# Editing a minibinder against a rhodanese-related sulfurtransferase

The surface this binder covers is a face of beta strands bordered by loops, where aromatic and aliphatic side chains lie among charged ones. It belongs to a rhodanese-related sulfurtransferase, possibly a single domain of it.

Target sequence: MAESEHVLDWLQSWYRSQCDGDWEHEWGVAIETLDNPGWTVRVDLEETDLADREYPRQEVIRGEHDWVMAWTSEKTFHVACGPGNLSEALRLFRAWATTSAVTGESVTP

Starting binder, 76 residues: GIEEFNRRLRSAKSKEEAKEVIEEMIKAASESSEFPPGYLERLEKMRKNLPEYPESSYNIGIIGDLLEFRSWLKKQ

Structure prediction before any mutation:
Amino acid sequence: MAESEHVLDWLQSWYRSQCDGDWEHEWGVAIETLDNPGWTVRVDLEETDLADREYPRQEVIRGEHDWVMAWTSEKTFHVACGPGNLSEALRLFRAWATTSAVTGESVTP
Amino acid sequence: GIEEFNRRLRSAKSKEEAKEVIEEMIKAASESSEFPPGYLERLEKMRKNLPEYPESSYNIGIIGDLLEFRSWLKKQ
């Protein structure tokens, strides 16, 4: 069984690693509800090592309230999802953000 | 306003319905100078590139374009 960190703890650590006294004054992360219903997460990638990295749009629609879509555009990572899919959405960002790291090819422990 | 247009776009059930709302947004924007540079060009691009989705999931399919538009606006 793969060892896993709580995805919110990972996101907090990622955000903290971007904070250098300048970045956090202009950029950041936003999590909001959608009236579909659902969630959206927007992560600013400007001035990060992910800024020019692409995530081709992925769409998975399993039902009216069970869906996720993720993509990058204009130095921003976007994900939107159904009301019960927030953790799944955050794991998509985590997986993408860590695939270019030293451990990117060894994600199957 | 913009918020009402966004709500109507999220409620669209087809490419044709979404196109009608965007055309109203373009008309409103062409009659005002309160919008940032590139606003009309961005609306025309969105209208031209509207996706095809089944009626039952069009409101899900369109959300990507809406979120990109909103993100662009915020950064202006």

All structures and binding outcomes here are computed, and none has been measured. Each variant is built from, and compared with, the best design so far, called the incumbent. Edits are always to the binder.

## I63->M + L67->Y + E68->Q

What do I63->M + L67->Y + E68->Q do to helix 4?

Prediction: The variant is predicted to bind much more weakly. In the incumbent, I63 rests against target L34, W67 and M69, L67 against target T40 and W71, and E68 forms a salt bridge with target R57. The variant cannot be placed reliably, so its contacts are unknown. Crowding and lost charge are both plausible causes.

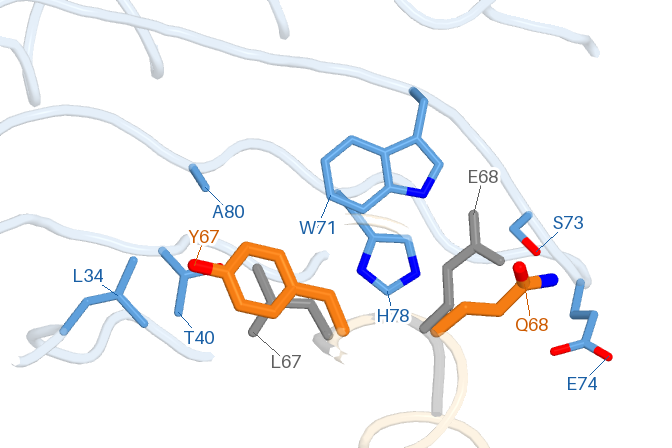
E68->Q and L67->Y overlaid on the earlier pose near target T40, W71 and S73, with old side chains gray, new ones orange and target residues blue. Only one of the repeated predictions is pictured each time, with dashes for its possible hydrogen bonds; the text follows the consensus of the predictions, so the two can differ.

## I60->Y

How does I60->Y, an aromatic ring in helix 4, fare?

Prediction: Predicted binding is greatly improved. The tyrosine keeps isoleucine's contacts with target I61 and W67 and also reaches M69. Binder Y53 lets go of target E59, and binder N59 loses its backbone hydrogen bond to target N36, so the broad ring probably suits this hydrophobic patch well enough to outweigh those losses. This variant becomes the incumbent.

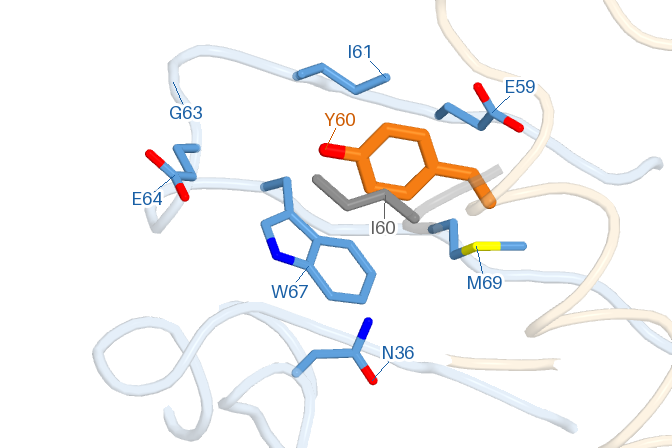
I60->Y beside target I61, W67 and M69.

## P51->A + F69->L + K74->E

What follows from P51->A + F69->L + K74->E, in helices 3 and 4?

Prediction: These edits are predicted to stabilize the complex. Binder K74 holds a positive charge near target R42, whereas glutamate only grazes that arginine. Relief of repulsion is a reasonable inference, though no edit is isolated. Positions 51 and 69 make no lasting target contact before or after, and binder Y60 loses touch with target M69. All three edits are carried forward.

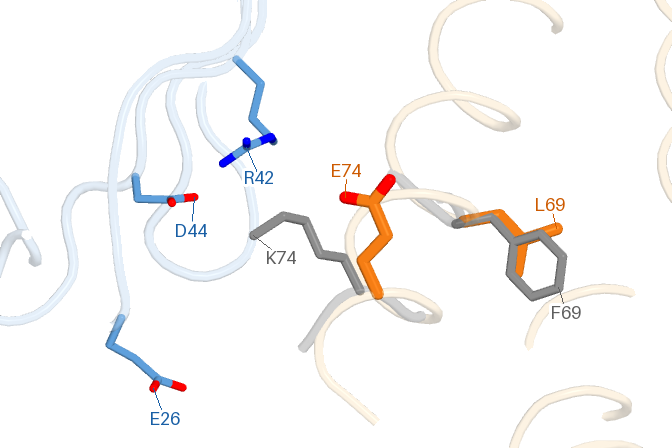
K74->E and F69->L with target E26, R42 and D44.

## R10->N

Does R10->N in helix 1 make a difference?

Prediction: Predicted binding is essentially unchanged. The arginine's salt bridge to target D35 disappears with nothing in its place, suggesting that this pair contributes little. The incumbent stays.

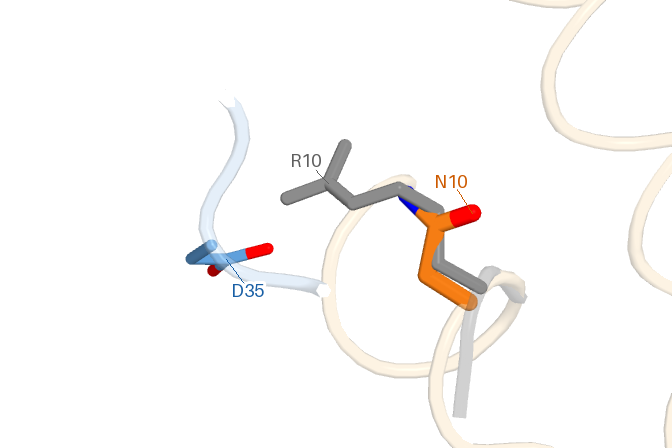
R10->N near target D35.

## F35->Y

What about F35->Y, which adds a hydroxyl in a binder loop?

Prediction: The variant is predicted to bind about as well as the incumbent, which is retained. Neither ring engages the target steadily, so the hydroxyl apparently finds no partner there.

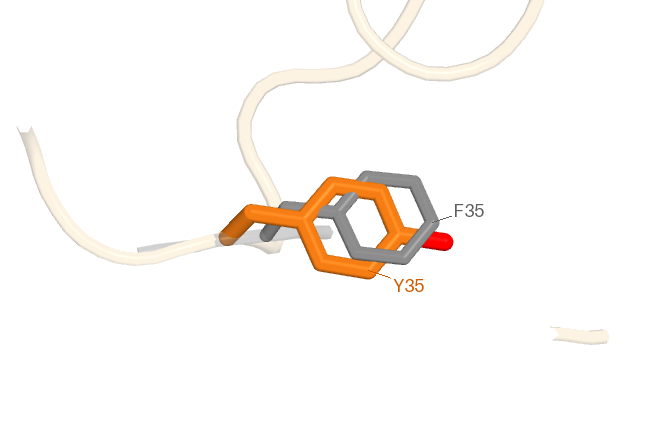
F35->Y, with no target residue near enough to draw.

## R10->Q + D65->Y + S71->Y

How do R10->Q + D65->Y + S71->Y work together across helices 1 and 4?

Prediction: They are predicted to destabilize the complex severely, and are dropped. Binder Y71 gains hydrogen bonds to target R42 and D44, which serine lacks. But binder Y65 merely leans on target R57 where aspartate forms a salt bridge, and Q10 gives up the bridge to target D35. Binder L67 also trades target W71 for L34, and binder K75 loses its hydrogen bond to target T76. The bulky rings may displace the helix, costing more than the new bonds return.

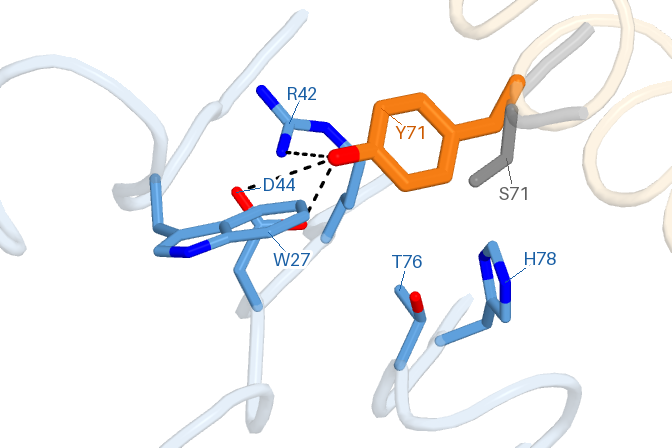
S71->Y among target R42, D44, T76 and H78.

## S71->T

And S71->T alone, adding a methyl group to helix 4?

Prediction: No real change in binding is predicted. Threonine settles against target R42 and H78, which serine only brushes, but the extra contact seems too modest to matter. Serine stays.

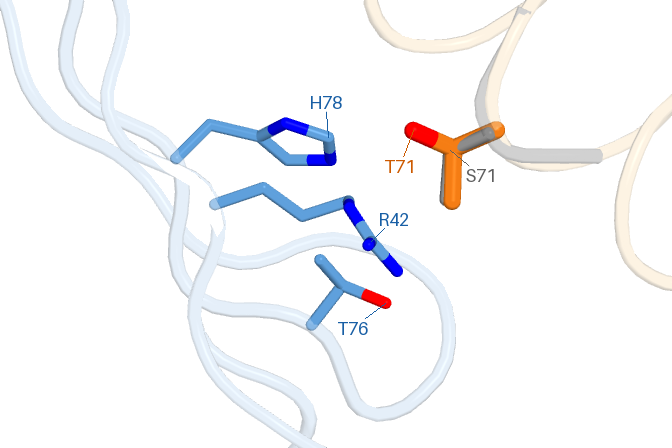
S71->T beside target R42, T76 and H78.

## Y60->W

What does the larger ring of Y60->W bring to helix 4?

Prediction: Predicted binding holds level. Tryptophan keeps target I61 and W67 and regains M69. Either aromatic appears to cover the patch adequately, and touching M69 is probably not decisive. The incumbent keeps tyrosine.

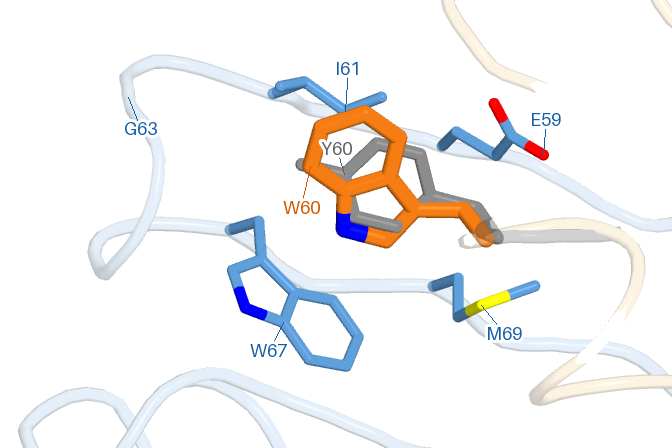
Y60->W with target I61, W67 and M69.

## R7->V + E68->R + K75->R

Where do R7->V + E68->R + K75->R, in helices 1 and 4, leave the complex?

Prediction: Predicted binding is sharply reduced, and the edits are discarded. In the incumbent, R7 only skims target D35, while K75 contacts target W27, E46 and T76. Binder E68 pairs with target R57 and hydrogen-bonds to W71 and S73. Reversing its charge could repel R57, but with several edits and no trustworthy model of the complex, that remains a guess.

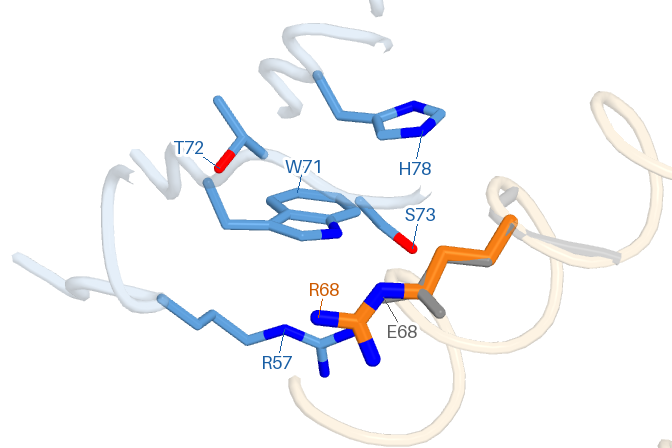
E68->R overlaid on the earlier pose near target R57, W71 and S73.

## R42->Y

How does helix 3 respond to R42->Y?

Prediction: This variant is predicted to bind more weakly. Binder R42 forms a salt bridge with target E74, which the neutral tyrosine hardly reaches. Losing the charge pair is the likely cost, and arginine stays.

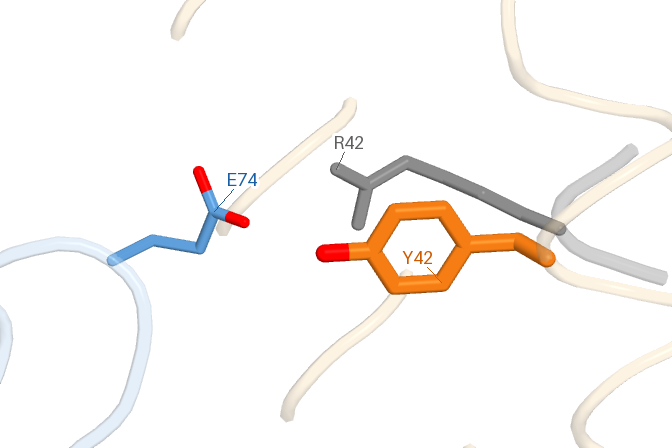
Binder R42->Y near target E74.

## L67->I + R70->K + E74->L

What comes of L67->I + R70->K + E74->L along helix 4?

Prediction: The complex is predicted to be about as stable as before. Isoleucine keeps target T40 and W71 and adds H78, while lysine preserves the salt bridge to target E32. Leucine, like glutamate, just grazes target R42, hinting that binder position 74 need not be acidic. The incumbent stands.

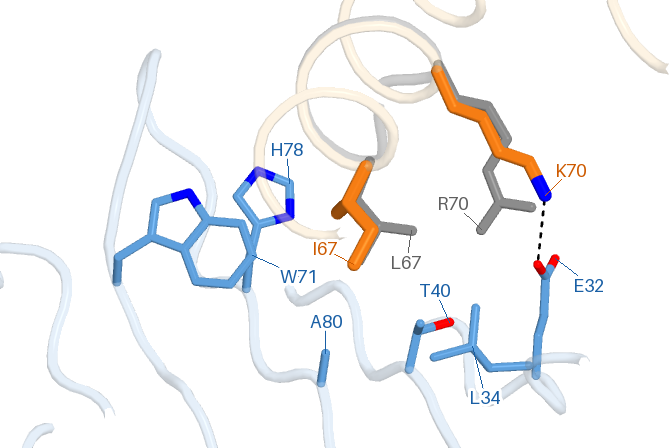
L67->I and R70->K with target E32, T40, W71 and H78.

## R42->M

What does the flexible chain of R42->M do in helix 3?

Prediction: Predicted binding is reduced, so the edit is set aside. Methionine is long but uncharged, and it replaces the bridge to target E74 with no persistent contact. Together with the tyrosine result, this points to the positive charge as what counts.

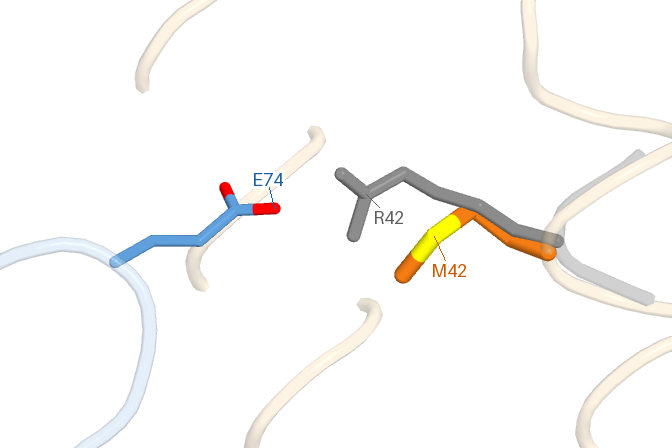
Binder R42->M near target E74.

## I63->E

What happens when I63->E puts an acid into helix 4?

Prediction: Far weaker binding is predicted. The incumbent's isoleucine nestles against target N36 and W67, while the variant has no dependable placement. A carboxylate would probably shed water here without finding a compensating charge. Isoleucine is kept.

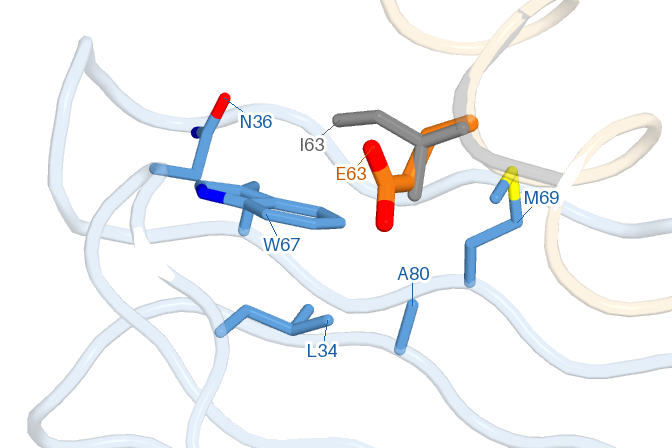
I63->E overlaid on the earlier pose near target L34, N36, W67 and M69.

## L67->N

How does L67->N, similar in size but polar, behave in helix 4?

Prediction: It is predicted to destabilize the complex greatly. Leucine lies against target T40 and W71, whereas asparagine loses T40 and only brushes W71. The site seems to need a nonpolar surface, and leucine remains.

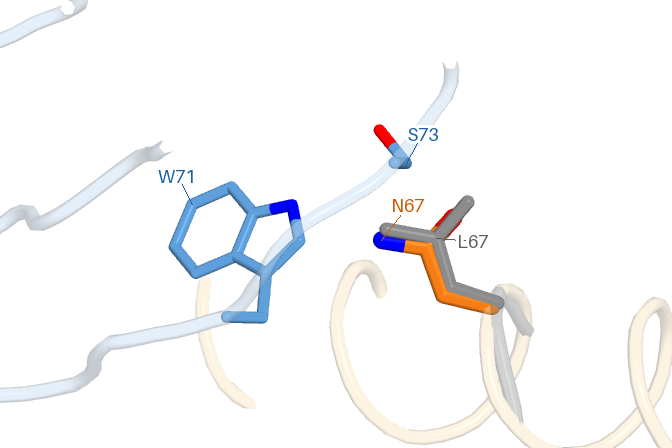
L67->N near target W71 and S73, with the old binder overlaid on the new pose.

## A28->V

Does A28->V in helix 2 shift anything?

Prediction: Predicted binding stays much the same, as does the incumbent. Neither side chain holds a contact with the target, which likely explains the indifference.

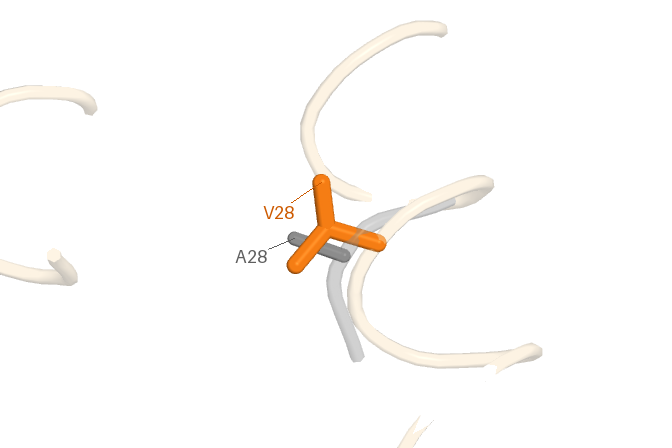
A28->V, with no target residue within drawing range.

## G61->Y + I63->H + L67->M

What is the effect of G61->Y + I63->H + L67->M on helix 4?

Prediction: Predicted binding falls steeply, and none of the edits is kept. The incumbent's G61 makes a backbone hydrogen bond to target R57, and I63 and L67 meet target W67 and W71, respectively. The variant's position is too uncertain to read contacts from. A ring replacing glycine may crowd the interface, and histidine may be too polar.

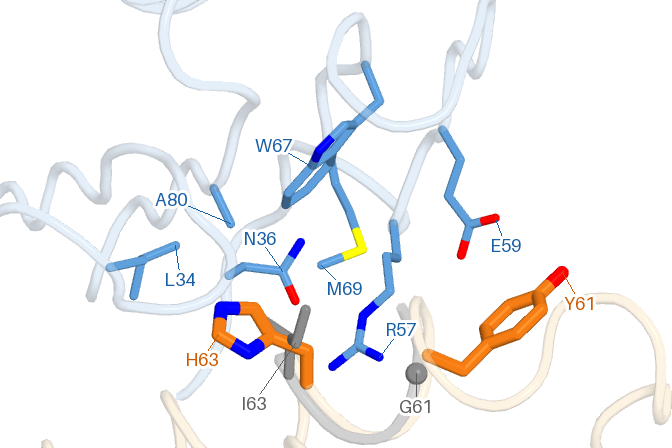
G61->Y and I63->H overlaid on the earlier pose near target N36, R57 and W67.

## D65->Y + L67->K + K75->Y

How does helix 4 take D65->Y + L67->K + K75->Y?

Prediction: The variant is predicted to bind far more weakly, leaving the incumbent in place. The edits remove the charges that pair with target R57 and E46, and put lysine where leucine meets target T40 and W71. Any of these could be responsible, and no reliable binding geometry emerges to distinguish them.

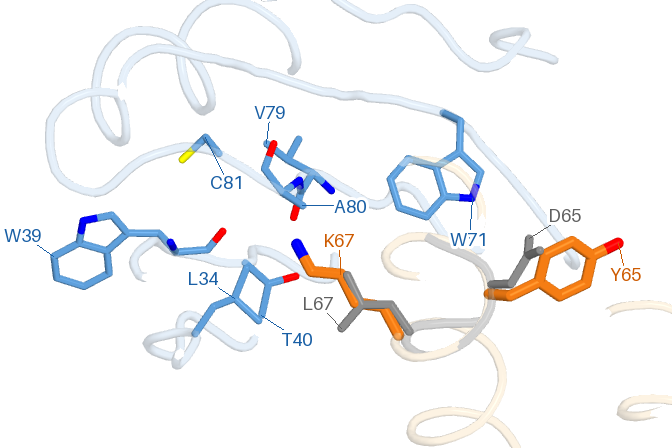
L67->K and D65->Y overlaid on the earlier pose near target T40, W71 and A80.

## R70->H

What does R70->H change in helix 4?

Prediction: Binding is predicted to be roughly unaffected. Histidine loses the salt bridge to target E32, while binder I63 picks up target L34. The bridge may be dispensable, or the new contact may offset its loss. Arginine stays.

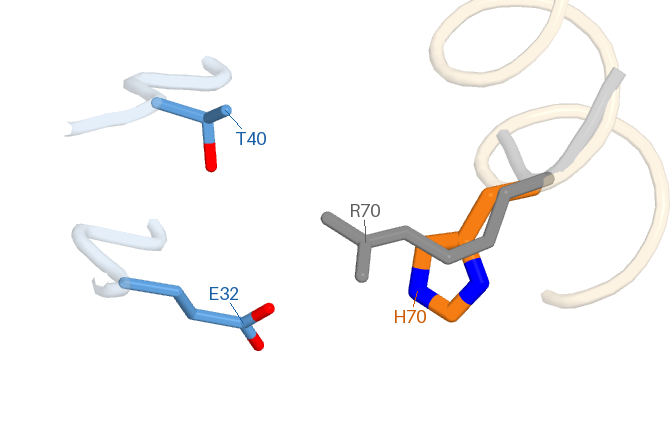
R70->H near target E32 and T40.

## The resulting design

The best design carries I60->Y and P51->A + F69->L + K74->E. It is predicted to bind much more tightly than the starting binder, with a confidently modelled interface.

Final sequence: GIEEFNRRLRSAKSKEEAKEVIEEMIKAASESSEFPPGYLERLEKMRKNLAEYPESSYNYGIIGDLLELRSWLEKQ

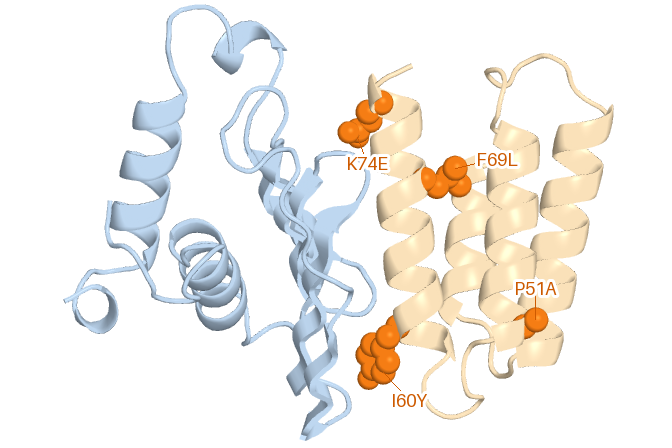
The final complex, with the target pale blue, the binder pale orange and side chains that differ from the start as orange spheres.

## What this target wants

The predictions favor a hydrophobic stripe on binder helix 4: tyrosine or tryptophan at 60 against target I61 and W67, isoleucine at 63 against target W67, and leucine or perhaps isoleucine at 67 against target T40 and W71.

Around that stripe, they favor binder R42 opposite target E74. They also support keeping binder G61, D65 and E68 by target R57, and binder K75 by target E46, although these positions change only in combination. The salt bridges from binder R10 and R70 appear more expendable.

The main things to avoid are a charge at binder position 63, a polar side chain at 67 and a neutral one at 42. More tentatively, the predictions argue against a positive charge at binder position 74 and against trading the charged residues of helix 4 for bulky rings.